User: How can a small binder cover a site that mixes greasy side chains with charged groups and exposed backbone? The target is fungal TRM112, a multifunctional methyltransferase subunit.

Target sequence: MRLITHNMLQCHAKGCDPSQSYPLELKEVQLESLDAEYSEDFIRRLIPKLDWNVLVHTAFALGVAELPKELPDVQDEAFLRKVHQVALETRVKEAQMVCNGCGHVYPIKDGVPNMLLQDNEV

Starting 68-residue minibinder: DLALKKFLKKIDKAPPSQVISLGSKFLEENNYTKEAREIFLDEASEFFPQNRKEFAKKFLNLIKDFRQ

The predicted pose of the binder on its target:
């Protein structure tokens, strides 16, 4: 699971407070680097579709990169390449994704998130 | 929207071995760019066996404007 995917995931457990269901906190993380083809146009168009604050926080918490809290000039190629590295080339191989709203845990094993809920949890 | 709903219905009933091929076909038929197709299929290969409809909905909404 790449960090671009993490940016869009939220808790769907029964009884979760919607105001605290996003983002999922990554704990006990093992990361893997990927090679992805860089496209400047793709990254420029992607940035406004992301929750920027979540990406910045996650990148810092994982020790992957320091992203600016405020979006800089999107013509800065070094910035765009850093976003590419963080969002598309950072894979979560092992983790626990924890909902801070209800404490439900979604494990990631071998890069595969398990977001299935048991019948009593939906 | 109709194309997306039809796709989601197809993958809901498809065997796991066909989910990636159905995704590739859908993205090509709907003129998604190469970059958008590659990332969707890479992430889908790790997600579809467990949460195929919800993942596809969210990710396709993220990339909906990446068409030719």
């Amino acid at each position: 699971m790449r960090l671009i995917t993490h940016n869009m995931l939220q808790c769907h457990a029964k009884g979760c407070d919607p105001s605290q269901s996003y983002p999922l906190e990554l704990k006990e993380v093992q990361l893997e680097s990927l090679d992805a083809e860089y496209s400047e146009d793709f990254i420029r168009r992607l940035i406004p579709k992301l929750d920027w604050n979540v990406l910045v926080h996650t990148a810092f918490a994982l020790g992957v990169a320091e992203l600016p809290k405020e979006l800089p000039d999107v013509q800065d190629e070094a910035f765009l390449r850093k976003v590419h590295q963080v969002a598309l080339e950072t894979r979560v191989k092992e983790a626990q994704m924890v909902c801070n709203g209800c404490g439900h845990v979604y494990p990631i094993k071998d890069g595969v998130p398990n977001m299935l809920l048991q019948d009593n949890e939906v | 929207d109709l194309a997306l709903k039809k796709f989601l219905k197809k993958i809901d009933k498809a065997p796991p071995s066909q989910v990636i091929s159905l995704g590739s076909k859908f993205l090509e038929e709907n003129n998604y760019t190469k970059e958008a197709r590659e990332i969707f299929l890479d992430e889908a290969s790790e997600f579809f066996p467990q949460n195929r409809k919800e993942f596809a909905k969210k990710f396709l909404n993220l990339i909906k404007d990446f068409r030719q």

Model: It must bury nonpolar surface while giving partners to the polar groups it hides from water. All structures and outcomes here are computed, and none is confirmed by experiment.

User: What do the binder replacements Thr33Pro and Gln50Glu do?

Model: This mutant is predicted to bind far more tightly and becomes the baseline. Loop residue Thr33 has no steady contact, whereas proline grazes target Phe42. Position 50 lies against target Leu116 either way. Proline may stiffen the approach to helix 3, but neither replacement can be credited alone.

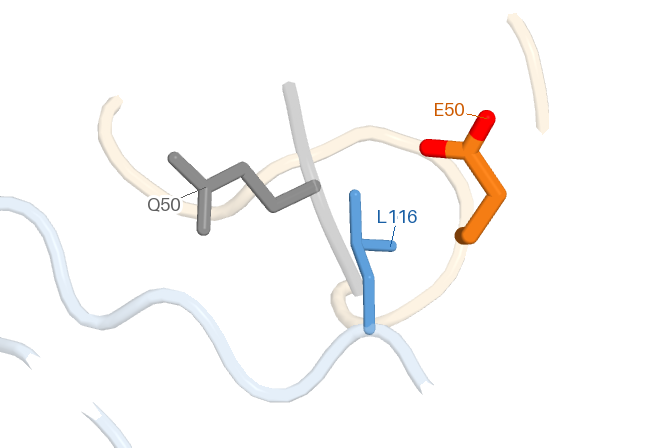
Gln50Glu beside target Leu116, with the old side chain gray, the new one orange and the target blue. In every panel, a dashed line is a polar contact in that particular model; some don't hold up in repeat predictions, and the text doesn't count them.

User: And Ser21Asp?

Model: It is expected to be a stronger binder, so Asp21 joins the baseline. Neither residue at this helix 2 position steadily touches the target. Elsewhere, binder Phe55 gains contact with target Met8 and binder Glu46 hydrogen-bonds to the target's Met1 backbone, suggesting an indirect effect.

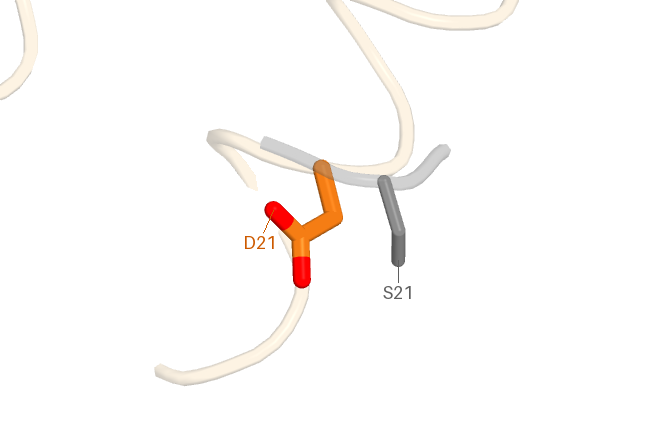
Ser21Asp, with no target residue close enough to draw.

User: What about Phe59Met?

Model: The mutant is predicted to bind far worse. In helix 4, Phe59 rests on target Met8, and methionine reaches target Ile4 as well. Extra reach apparently cannot substitute for a rigid ring.

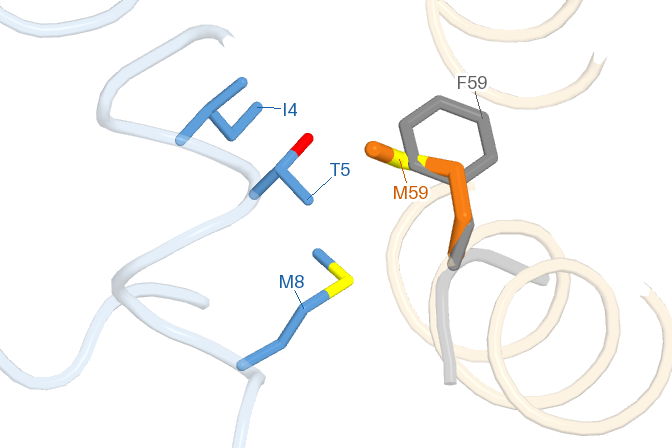
Phe59Met near target Ile4, Thr5 and Met8.

User: Asn51Phe with Phe66Asp?

Model: Far weaker binding is predicted. Phe51 adds contacts with target Leu9 and His12 but loses asparagine's hydrogen bond to the target's Met115 backbone. Asp66 trades the ring's packing against target Phe42, Arg45, Leu46 and Lys49 for a salt bridge to that lysine, probably poor compensation for uncovering nonpolar surface.

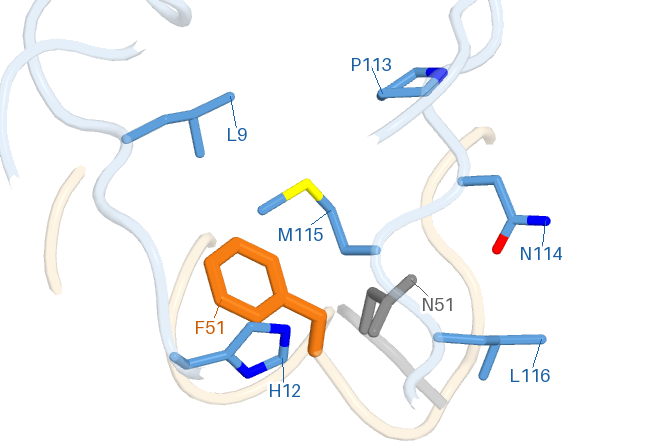
Asn51Phe near target Leu9, His12 and Met115.

User: How about Phe47Lys and Arg67Pro?

Model: This is expected to be a far weaker binder, with no reliable placement on the target. In the baseline, loop residue Phe47 covers target Thr5, Leu9 and Pro113, while Arg67 only brushes target Arg45. Burying a charge could be costly, though proline may also distort the binder's tail.

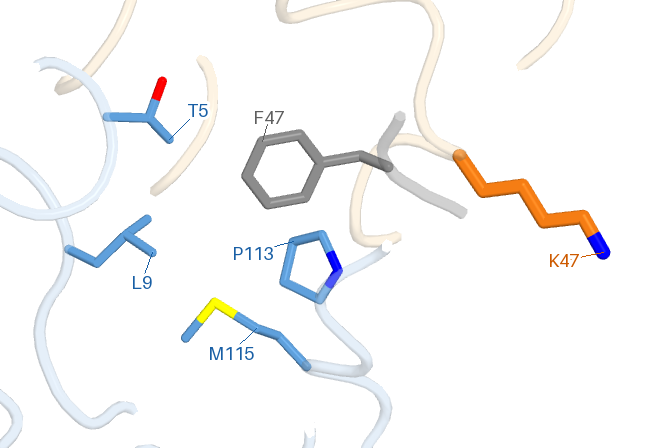
Phe47Lys overlaid on the baseline pose, near target Thr5, Leu9 and Pro113.

User: Glu35Ile plus Asn51Gln?

Model: It is predicted to bind about equally well, so the baseline stays. Ile35 keeps contact with target Phe42 and removes a negative charge near target Glu37. Gln51 touches target Met115 and Leu116 without asparagine's backbone hydrogen bond. Either both effects are small or they cancel.

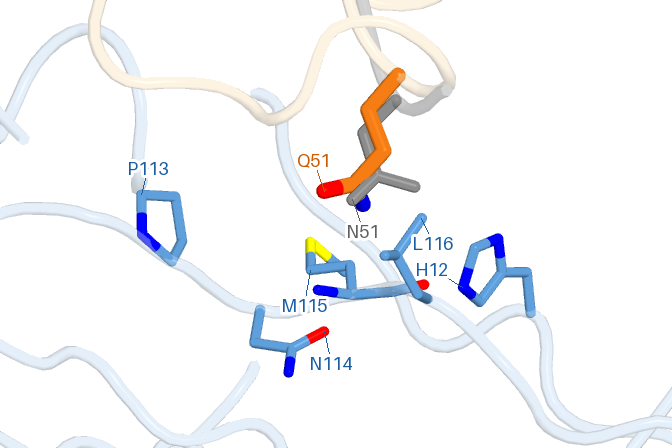
Asn51Gln near target Met115 and Leu116.

User: What happens with Asn51Thr and Phe66Ile?

Model: The mutant is predicted to bind more weakly. Thr51 leaves target Met115 for Leu9. Ile66 keeps much of the ring's packing but loses target Lys49 and the backbone hydrogen bond to target Arg45. Either replacement could be responsible.

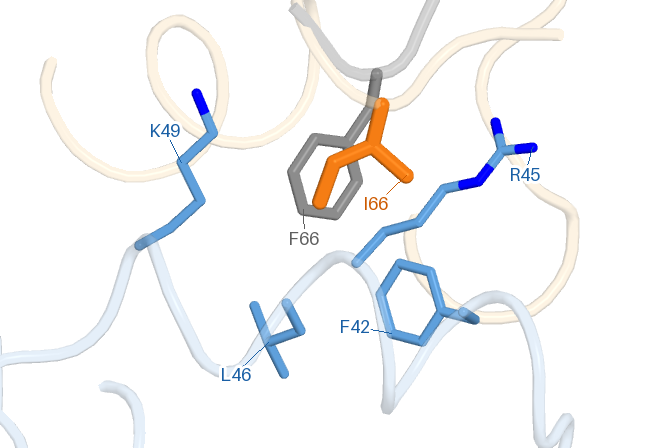
Phe66Ile among target Phe42, Arg45, Leu46 and Lys49.

User: Asn51Leu with Arg67Asn?

Model: This pair is predicted to bind worse than the baseline. Leu51 meets target Leu9, Pro113 and Met115, but its side chain cannot hydrogen-bond. Position 67 still just skims target Arg45. Added grease at 51 seems to offer little, although it is not tested alone.

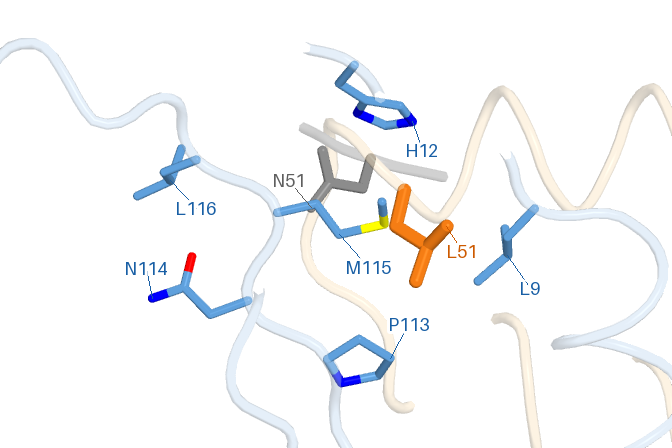
Asn51Leu near target Leu9, Pro113 and Met115.

User: And Asp42Glu with Asp65Trp?

Model: Predicted binding is far worse, and the pose is too uncertain to read. In the baseline, Asp42 forms a salt bridge with target Arg2, and Asp65 with target Lys49. Glutamate keeps its charge at greater length, whereas tryptophan swaps charge for bulk, so either pairing might suffer.

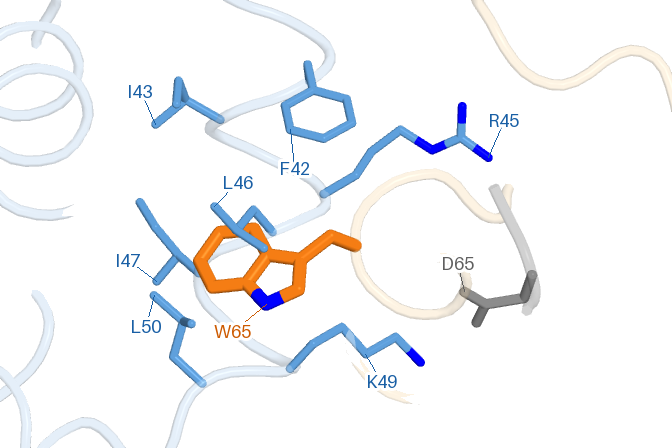
Asp65Trp overlaid on the baseline pose, near target Arg45 and Lys49.

User: What does Gly23Ala do?

Model: Predicted binding is essentially unchanged, and the baseline keeps glycine. Alanine generally favors helices, but neither residue makes steady target contact from this spot in helix 2.

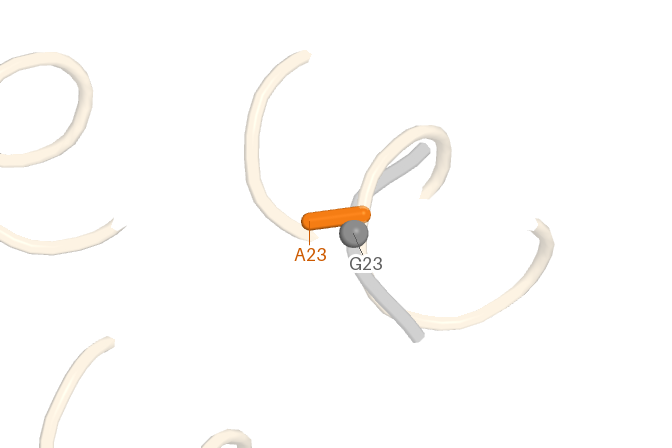
Gly23Ala, with no target residue close enough to draw.

User: Phe66Ala?

Model: A far weaker binder is expected. Alanine retains the backbone hydrogen bond to target Arg45 and still touches target Phe42, but no longer reaches target Leu46 or Lys49. This lone replacement suggests that the ring's broad coverage matters.

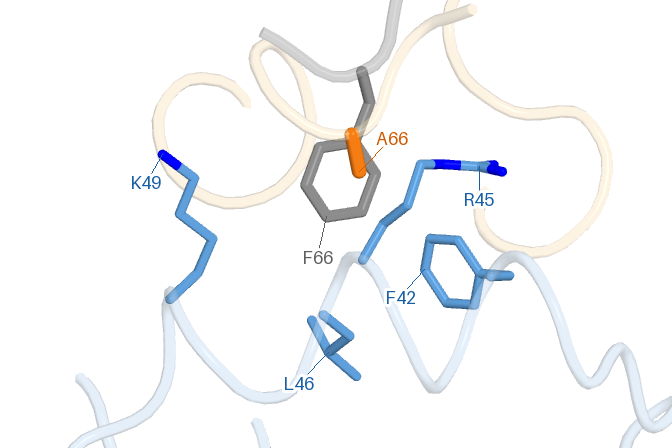
Phe66Ala among target Phe42, Arg45, Leu46 and Lys49.

User: How do Phe47Trp and Arg67Leu fare?

Model: The mutant is predicted to bind far more weakly. Trp47 keeps phenylalanine's partners and adds target Met115, while Leu67 remains marginal at target Arg45. Binder Glu43 loses its salt bridge to target Arg2, so the larger ring may shift its neighbors, but the contacts leave the cause unsettled.

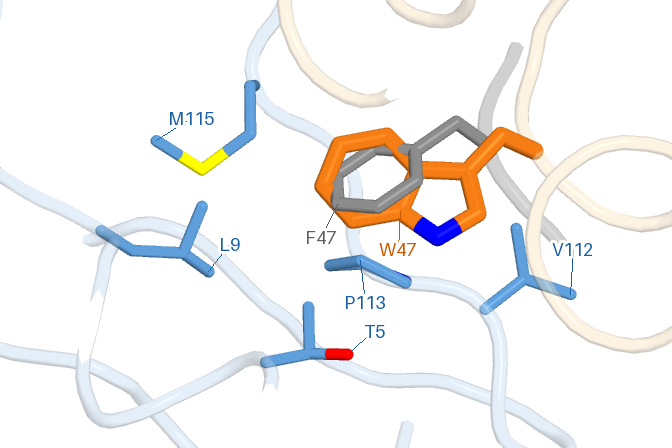
Phe47Trp near target Thr5, Leu9, Pro113 and Met115.

User: Ile39Arg together with Phe55Ser?

Model: It is predicted to bind far worse. Arg39 meets target Phe42 and Leu88 as isoleucine does, but brings charge to a nonpolar patch. Ser55 loses the ring's contacts with target Thr5 and Met8. Both plausibly undermine hydrophobic burial.

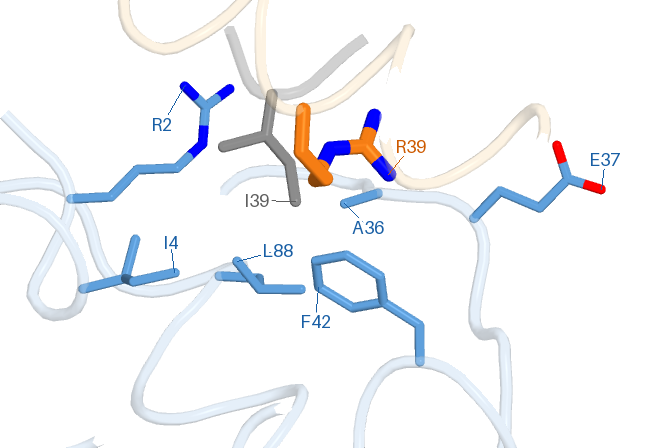
Ile39Arg near target Arg2, Phe42 and Leu88.

User: What of Phe55Thr and Asp65Tyr?

Model: The expectation is a far weaker binder, and no dependable pose emerges. Threonine is probably too small to span target Thr5 and Met8 as Phe55 does, and tyrosine lacks the charge that pairs Asp65 with target Lys49.

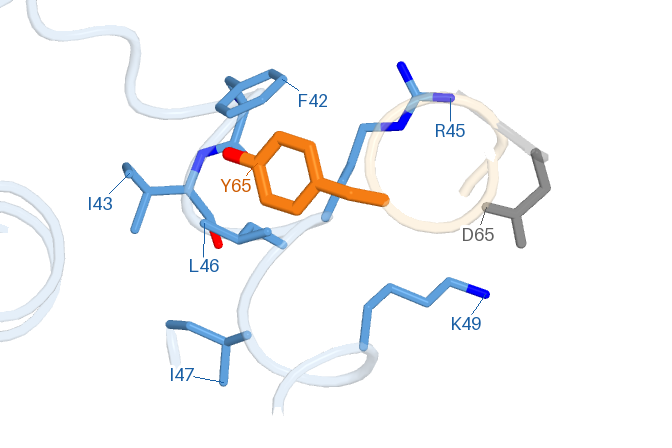
Asp65Tyr overlaid on the baseline pose, near target Arg45 and Lys49.

User: Leu62Ile?

Model: This mutant is predicted to bind far more weakly, with no trustworthy pose. Leu62, in helix 4, fits against target Ile4, Met8 and Lys49. Isoleucine is equally large but branches nearer the backbone, which may spoil that fit or strain the helix.

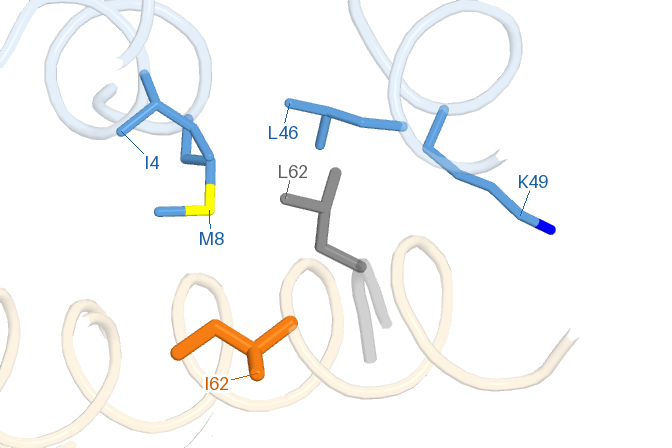
Leu62Ile overlaid on the baseline pose, near target Ile4, Met8 and Lys49.

User: And Glu50Phe?

Model: Far worse binding is predicted. Glutamate lies against target Leu116, which the ring hardly reaches. Phenylalanine may be left exposed to water, though that contact alone hardly explains so large a loss.

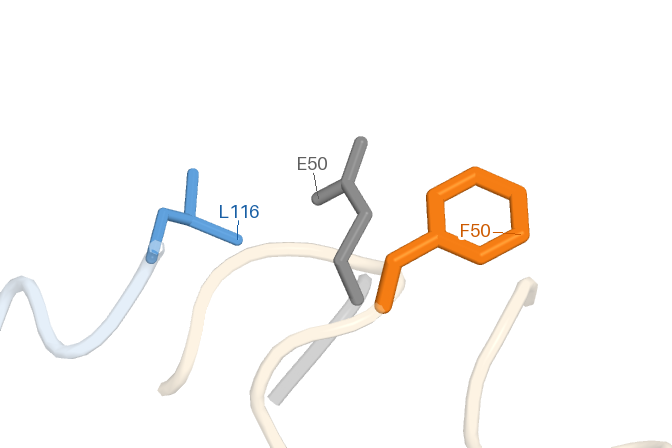
Glu50Phe beside target Leu116.

User: Lys34Gln with Phe66Ile?

Model: It is expected to be a far weaker binder. Gln34 loses the salt bridge to target Glu37. Ile66 keeps the ring's packing partners but not the backbone hydrogen bond to target Arg45. That salt bridge also vanishes in the Glu35Ile and Asn51Gln mutant without net cost, so its loss is an unconvincing explanation by itself.

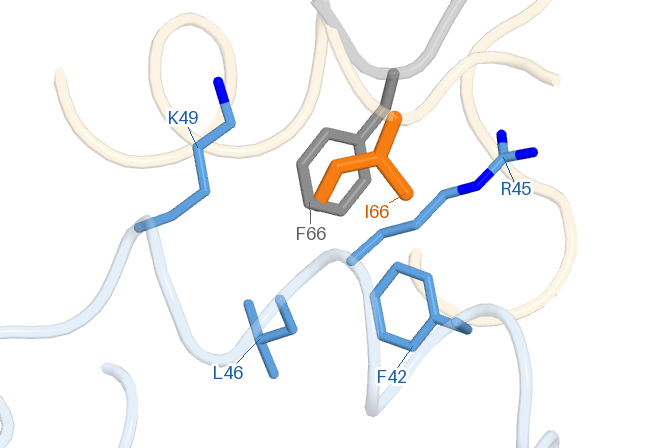
Phe66Ile among target Phe42, Arg45, Leu46 and Lys49.

User: What about Asp42Trp and Glu46Tyr?

Model: The pair is predicted to bind far worse. Trp42 only grazes target Arg2, giving up a salt bridge. Tyr46 leans on target Val112 instead of bonding to the target's Arg91 and Met1 backbone. Aromatic bulk seems a poor substitute for these helix 3 acids.

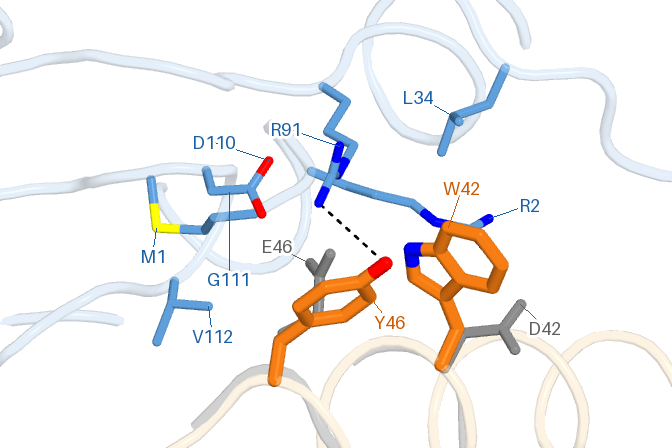
Glu46Tyr and Asp42Trp near target Met1, Arg2, Arg91 and Val112.

User: Which design comes out best?

Model: The baseline carrying Ser21Asp, Thr33Pro and Gln50Glu, which is predicted to bind far better than the start.

Its sequence: DLALKKFLKKIDKAPPSQVIDLGSKFLEENNYPKEAREIFLDEASEFFPENRKEFAKKFLNLIKDFRQ

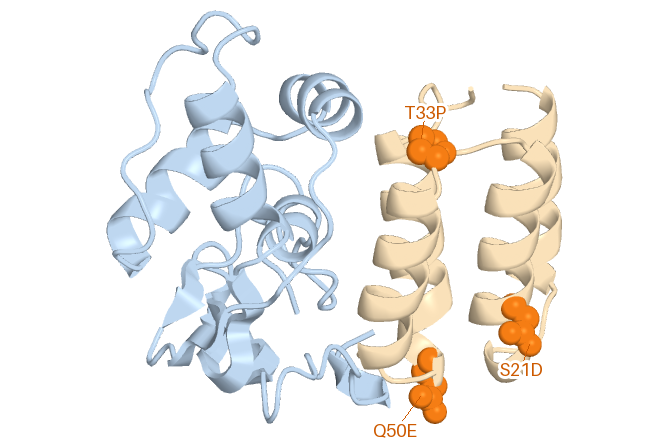
The final complex, with the target pale blue, the binder pale orange and side chains that differ from the start as orange spheres.

User: So what does this target want from a binder?

Model: The predictions favor closely fitted hydrophobic side chains. Single replacements support binder Phe59 and Leu62 around target Met8, and binder Phe66 across target Phe42, Arg45, Leu46 and Lys49. Paired replacements suggest, less firmly, keeping binder Ile39, Phe47 and Phe55 on nonpolar surface, an amide at 51 near target Met115, and acids at 42, 46 and 65 facing target Arg2, Arg91 and Lys49, respectively.

They also favor retaining the binder's Asp21, Pro33 and Glu50, despite their sparse or absent contacts. They disfavor shrinking or charging the interface rings, changing the branching at 62, and exchanging interface acids for aromatics.